# Design review of a minibinder against a bacterial glutaredoxin

Target, a bacterial glutaredoxin: MSVRIMINKPILYTFPGNKYCQILEKYIKERNLDIEIISIYNIYCSNLEKDEVKEIFKKIGTETLPILKFNNKYYSEFNEIERILSKIDN

Starting binder: DIDLDEIIGRMLVENYGGDPEMRDLVREMRALVRALEEAKRRGASEEEKEEIRRKIREVALKMIAIIKARQ

Here is the predicted structure of the unmutated complex.
């Protein structure tokens, strides 16, 4: 069995100016993690992926950021996101 | 139902509510978000709600421009 679980690159959906998002973005950049960062402001201003963000909020039942997409699941709790990023780092 | 304008407006107020440069913009945004909430509660027309959303977008873009200029 192949362990190619990283075919779908993780995505962190962020809100510029949010302290928790800034902490996670800094961690990702400092550790050079292979994680895509998508800012909701860029989506909002350009309407690109606007519907995708709406569908994510509907699916998880919360309207907060940050949100991590990892292995086709969404995580919205900050401590849980940190734990997952730590595991990816290792 | 997900209202992205209301969500972003609320987030901007929460994160920048104490920022002196944005004091007037935050006050305006807080009033607009409250107006949208009230319009939803009384069952206002989609046209009225969308006009409030348009104003939220206008204020949000001004705030985002300030935020980006600081980076």

All structures and effects on binding described here were computed rather than measured, and reflect how a structure prediction model judged the interface.

Round 1. The binder was mutated from I to E at position 2, D to L at position 5 and L to M at position 12. I2, in the opening loop, had touched target K54, F57 and E63; in helix 1, D5 had hydrogen-bonded to target Y44, and L12 had met target F15 and Y41. The predicted effect was negative. The variant could not be placed reliably, perhaps because it gave up both a hydrophobic contact and a hydrogen bond.

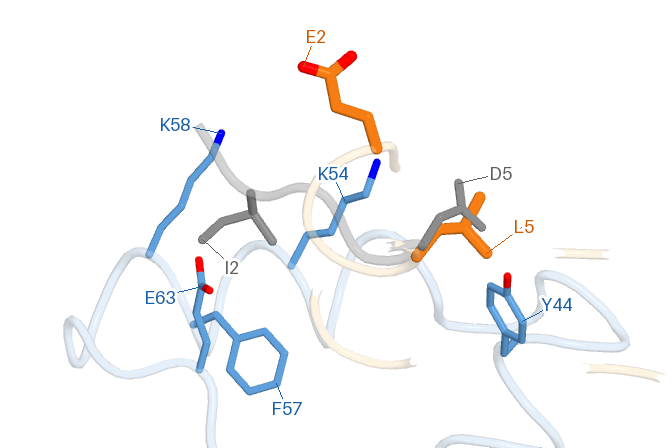
Binder I2 to E and D5 to L, overlaid on the incumbent's pose near target Y44, K54 and F57, with old side chains gray, new ones orange and target residues blue. In every panel, a dashed line is a polar contact in that particular model; some don't hold up in repeat predictions, and the text doesn't count them.

Round 2. The mutations were I to T at position 2 and M to L at position 11, where the helix 1 methionine had rested against target F15 and L65. Predicted binding was essentially unchanged, so the incumbent stayed. T2 kept only target K54 and L11 only target F15, suggesting that their other contacts were dispensable at this stage.

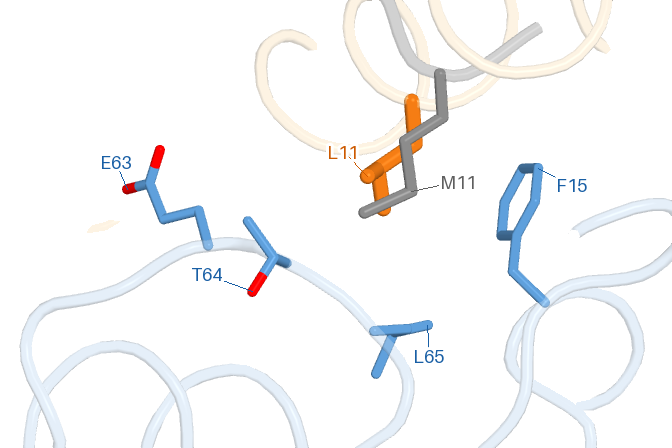
Binder M11 to L beside target F15 and L65.

Round 3. This variant carried M to Q at position 11, L to N at position 12 and L to E at position 61. M11 and L12 had shared target F15, while L61 in helix 3 had touched target C45. Predicted binding was reduced. No dependable arrangement emerged, plausibly because polar side chains covered this hydrophobic surface poorly.

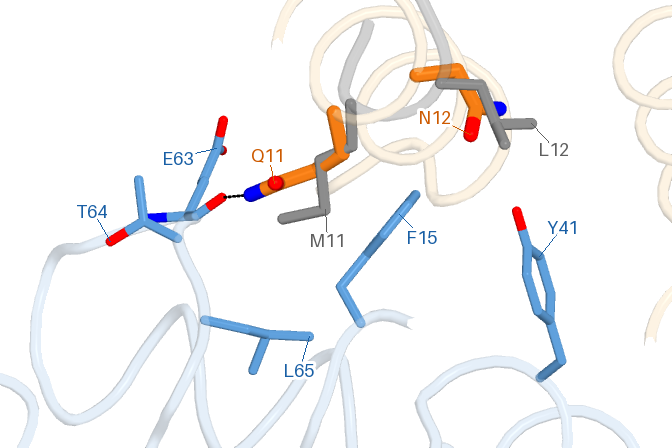
Binder M11 to Q and L12 to N near target F15, Y41 and L65.

Round 4. D to Q at position 5 and K to L at position 68, in helix 3, replaced the hydrogen-bond partners of target Y44 and N42, respectively. The predicted effect was about neutral, and neither was kept. Q5 preserved the bond to Y44, while L68 made no lasting contact. The N42 bond looked expendable, though new contacts from binder A60 and I64 to target Y44 may have compensated.

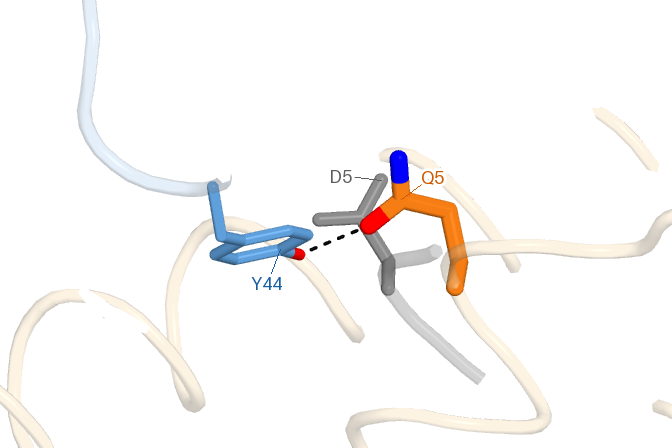
Binder D5 to Q beside target Y44.

Round 5. Helix 1 received I to L at position 8 and M to G at position 11. I8 had leaned on target Y44, and M11 on target F15 and L65. Predicted binding was sharply reduced, and the binder's placement became uncertain. Glycine removes the side chain and tends to destabilize helices, a likely cause, although L8 was not tested separately.

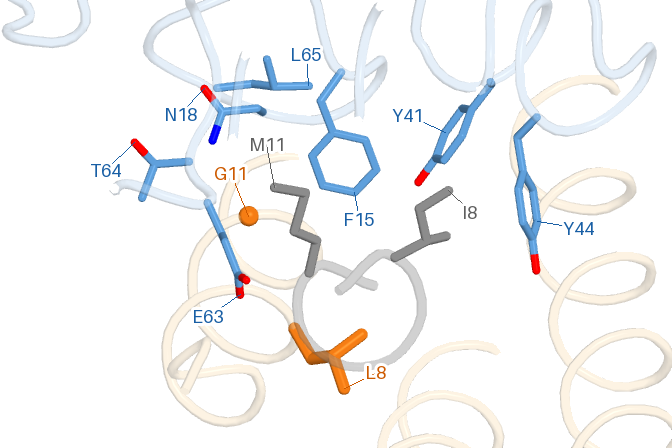
Binder I8 to L and M11 to G, overlaid on the incumbent's pose near target F15, Y44 and L65.

Round 6. D to Y at position 5, M to V at position 11 and K to D at position 68 altered the partners of target Y44, F15 and L65, and N42. The predicted effect was strongly negative. With no trustworthy complex to inspect, the loss of the original hydrogen bonds and valine's short reach were only possible explanations.

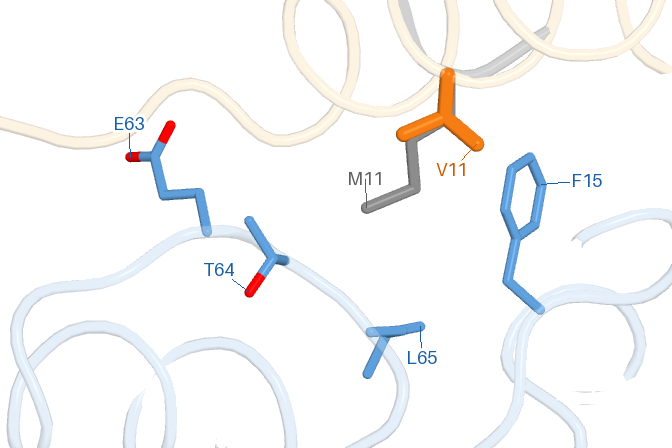
Binder M11 to V, overlaid on the incumbent's pose near target F15 and L65.

Round 7. I to M at position 7 came with L to R at position 61. I7, in helix 1, had contacted target F57 and E63, and L61 target C45. Predicted binding stayed about level, and the incumbent remained. M7 held the same partners, as a flexible hydrophobic residue might, while R61 only grazed target Y41, suggesting that leucine was not essential there.

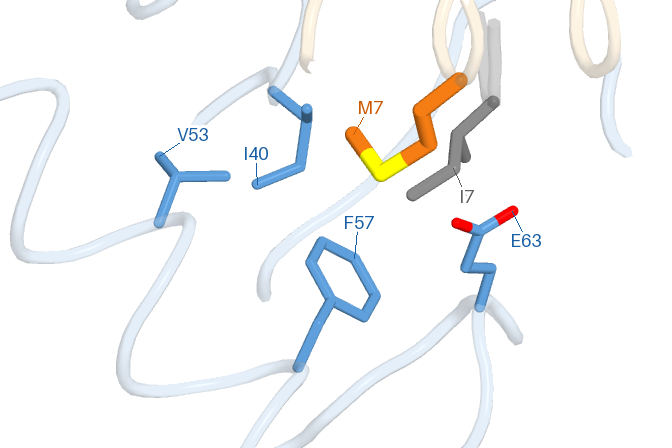
Binder I7 to M near target F57 and E63.

Round 8. The mutations were D to Y at position 5, Y to N at position 16 and A to L at position 60. D5 had bonded to target Y44, which A60 in helix 3 had only brushed; Y16 in helix 1 had touched target G17. The predicted effect was negative. The model found no convincing placement, possibly because larger residues at 5 and 60 crowded target Y44.

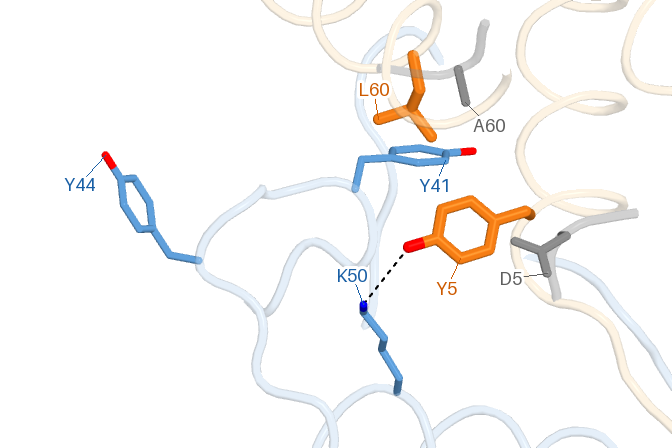
Binder D5 to Y and A60 to L around target Y41, Y44 and K50.

Round 9. L to Q at position 4, I to T at position 7 and L to F at position 61 were combined. L4 in helix 1 had touched target Y44 and K50, I7 target F57 and E63, and L61 target C45. Predicted binding was reduced, with no reliable docking. Making helix 1 more polar may have weakened its hold on the target's aromatic rings.

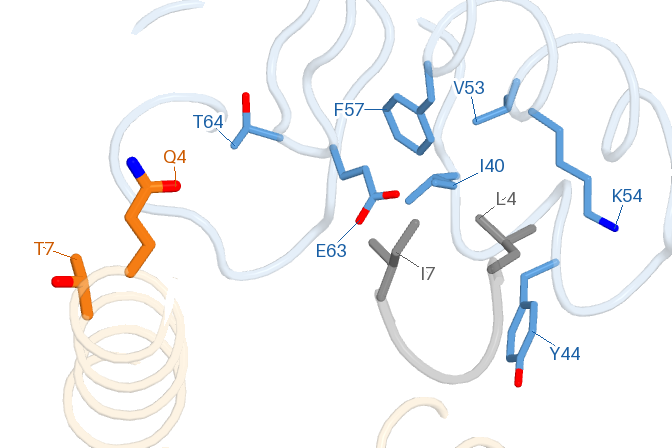
Binder L4 to Q and I7 to T, overlaid on the incumbent's pose near target Y44 and F57.

Round 10. L to I at position 4 and I to M at position 8 changed residues that had both lain against target Y44. The predicted effect was positive, and this variant became the incumbent. I4 kept target Y44 and exchanged K50 for F57, while M8 reached target I40, Y41, Y44 and F57. Binder I67 also gained target Y41. Methionine's long, flexible chain probably filled this hydrophobic patch better, though the credit belonged to the pair.

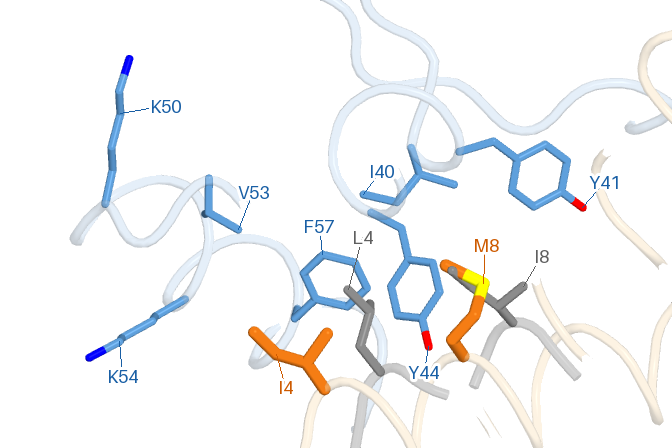
Binder L4 to I and I8 to M among target I40, Y41, Y44 and F57.

Round 11. I to T at position 2 was paired with R to A at position 57. In the new incumbent, I2 had touched target K54 and K58, and R57 in helix 3 had hydrogen-bonded to the backbone of target Y44. Predicted binding was greatly reduced. T2 met target K54 and F57; A57 still touched Y44 but lacked the bond. Since T2 was tolerated in round 2, losing arginine seemed the likelier cause.

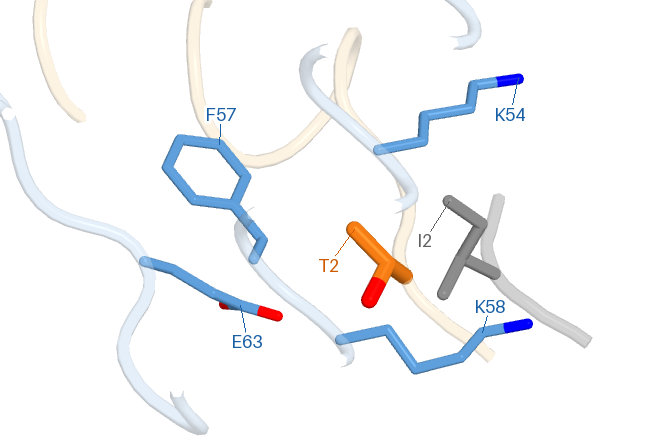
Binder I2 to T near target K54, F57 and K58.

Round 12. D to V at position 5 and A to V at position 60 replaced a hydrogen-bond partner and a small packing neighbor of target Y44. The predicted effect was strongly negative, and the complex was poorly defined. Valine's side chain cannot hydrogen-bond, and its branched shape may have suited neither the helices nor the space beside that ring.

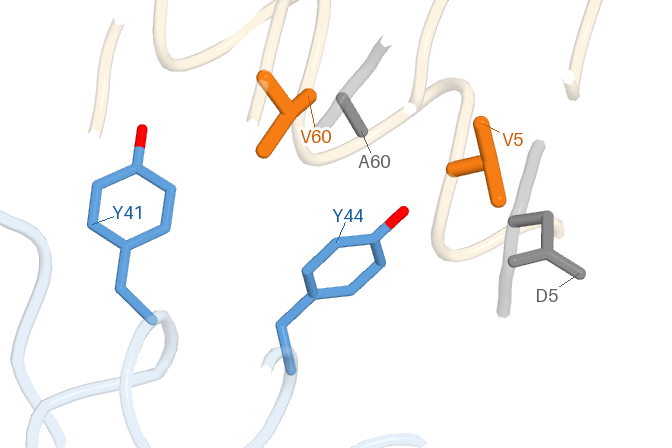
Binder D5 to V and A60 to V beside target Y41 and Y44.

Round 13. The variant carried I to V at position 2, N to V at position 15 and Y to H at position 16. I2 had touched target K54 and K58; in helix 1, N15 had touched target F15, and Y16 had bonded to the backbone of target P16. Predicted binding was greatly improved, and all three mutations were carried forward. V2 met target F57 and K58, V15 stayed against target F15, and H16 hydrogen-bonded to target Y41. Binder M11 and I67 gained target I40 and P16, respectively. A nonpolar partner for F15 and the new bond may both have helped, but no mutation was isolated.

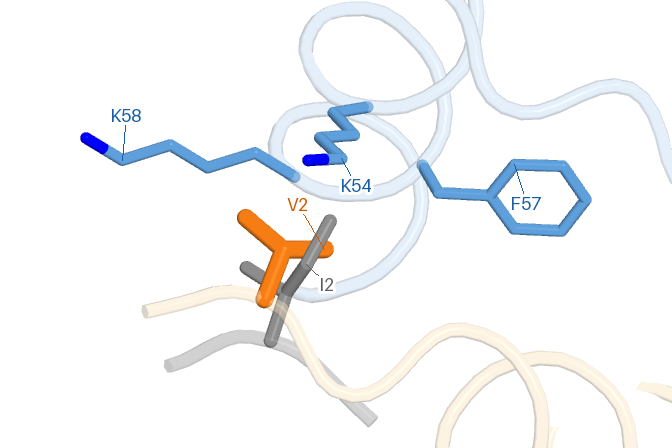
Binder I2 to V near target K54, F57 and K58.

Round 14. The mutations were I to L at position 7, R to G at position 57 and K to E at position 68. I7 had touched target F57, I60 and G61, R57 had bonded to the backbone of target Y44 and C45, and K68 to target N42. A strongly negative effect was predicted. The binder shifted: L7 kept only target F57, G57 scarcely reached target Y44, and E68 had no stable partner. Helix 3 had probably lost its polar anchoring.

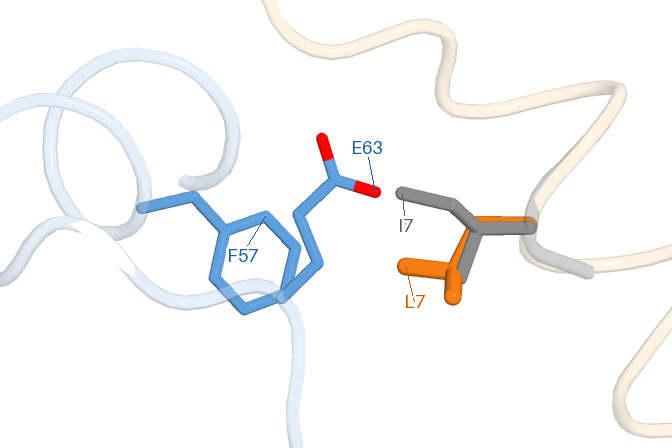
Binder I7 to L near target F57 and E63, with the incumbent overlaid on the new pose.

Round 15. I to R at position 7 and K to G at position 68 replaced the residue lying against target F57, I60 and G61 and the one bonded to target N42. Predicted binding was much reduced. R7 touched only target G61, G68 made no lasting contact, and binder M11 lost target L65. A charge likely suited this nonpolar patch poorly, and glycine may have loosened helix 3.

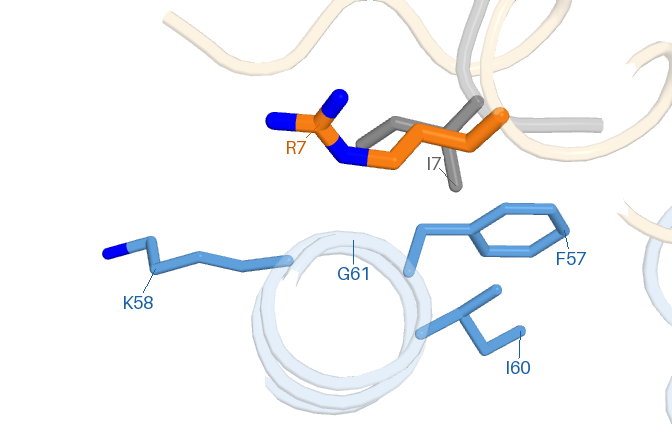
Binder I7 to R near target F57, I60 and G61.

Round 16. M to W at position 11 joined I to H at position 64 and I to M at position 67. M11 had contacted target F15, I40, Y41 and L65; in helix 3, I64 had met target Y41 and C45, and I67 target P16 and Y41. The predicted effect was strongly negative. The binder moved, with W11 trading target I40 and Y41 for F57 and E63. H64 added a bond to target N42, and M67 lost target P16. Tryptophan's bulk may have displaced helix 1.

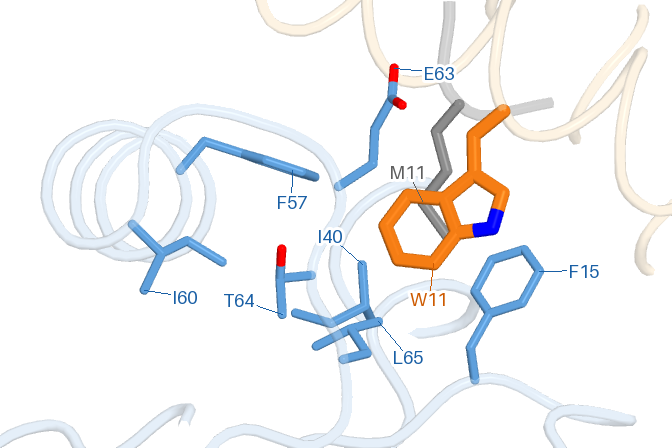
Binder M11 to W among target F15, I40, F57 and L65.

Round 17. G to E at position 17, in a loop, and K to I at position 49, in helix 3, changed binder residues with no persistent target contact. Predicted binding was sharply reduced. Neither new residue engaged the target, so their contacts did not explain the result. Binder I7 lost target I60 and G61, and M8 lost target F57, hinting at an indirect effect on the binder's shape.

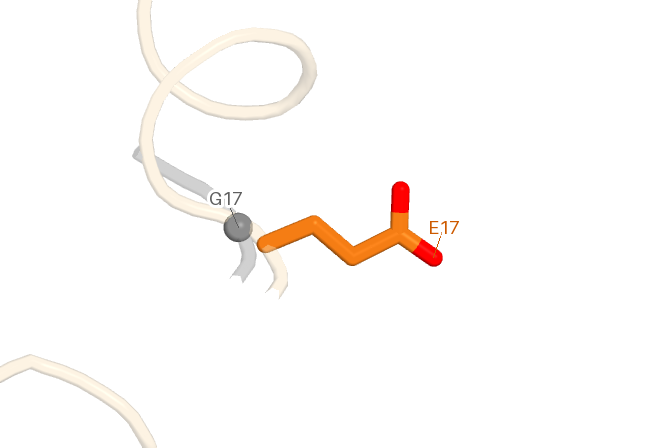
Binder G17 to E, with the incumbent overlaid on the new pose and no target residue near enough to draw.

Round 18. M to Y at position 11 accompanied R to K at position 57. M11 had sat among target F15, I40, Y41 and L65, while R57 had bonded to the backbone of target Y44 and C45 and touched N47. The predicted effect was negative. Y11 retained only target F15 and Y41, and K57 only target Y44, including the bond. A rigid ring probably fitted less well than methionine, and lysine lacked arginine's broad hydrogen-bonding head.

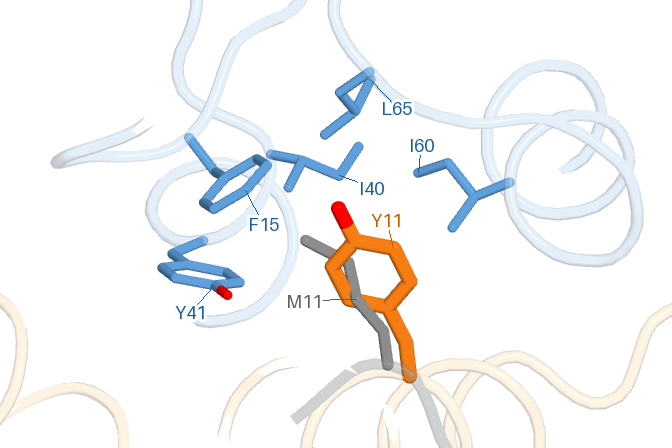
Binder M11 to Y among target F15, I40, Y41 and L65.

Round 19. Helix 1 received D to E at position 5, M to E at position 8 and V to I at position 15. D5 had bonded to target Y44, M8 had contacted target I40, Y41, Y44 and F57, and V15 target F15. Predicted binding was greatly reduced, and no placement was credible. Burying a charge at position 8 was the most plausible cause, though it was not isolated.

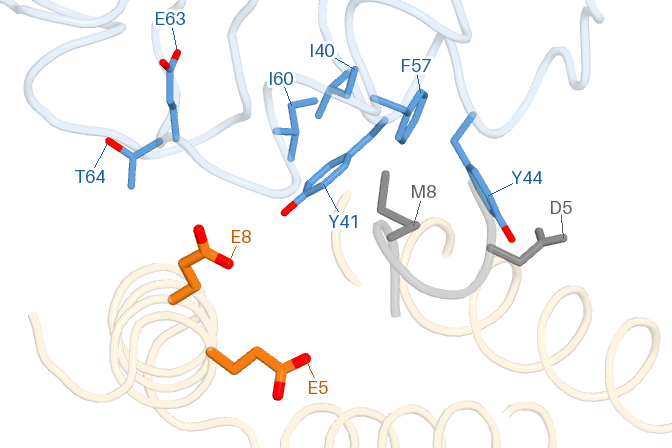
Binder D5 to E and M8 to E, overlaid on the incumbent's pose near target I40, Y41, Y44 and F57.

The best design came from round 13, combining V2, V15 and H16 with I4 and M8 from round 10. Its interface was confidently modelled, and its predicted binding was greatly improved over the start.

Final binder: DVDIDEIMGRMLVEVHGGDPEMRDLVREMRALVRALEEAKRRGASEEEKEEIRRKIREVALKMIAIIKARQ

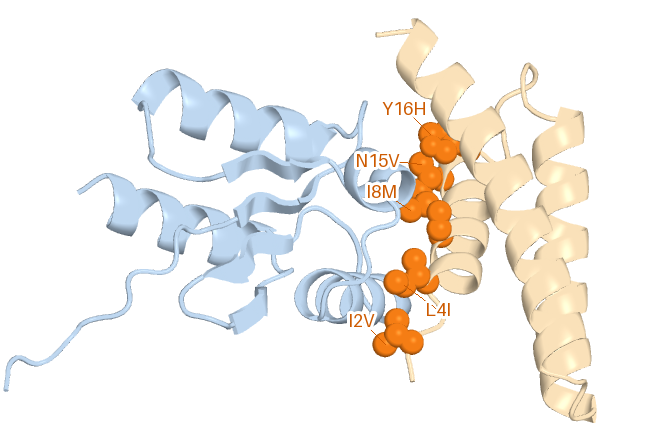
The final complex, with the target pale blue, the binder pale orange and side chains that differ from the start as orange spheres.

The predictions favored a hydrophobic face on helix 1 covering target F15, I40, Y41, Y44 and F57: isoleucine at binder positions 4 and 7, flexible methionine at 8 and 11, and valine at 15, with another valine at loop position 2. Helix 3 added nonpolar packing through a small A60 and larger I64 and I67. Around this core, the favored hydrogen bonds linked binder D5 to target Y44 (glutamine also served), binder H16 to target Y41, and binder R57 to the backbone of target Y44 and C45. Binder L61 and K68 appeared more negotiable, at least in the starting design.

The predictions disfavored variants with polar or charged residues in the helix 1 core, glycine or aromatic rings at 11, hydrophobic residues at 5, larger residues at 60, or replacements for R57. Changing G17 and K49, away from the interface, was also costly. Because every round combined mutations, these preferences for individual positions remained inferences.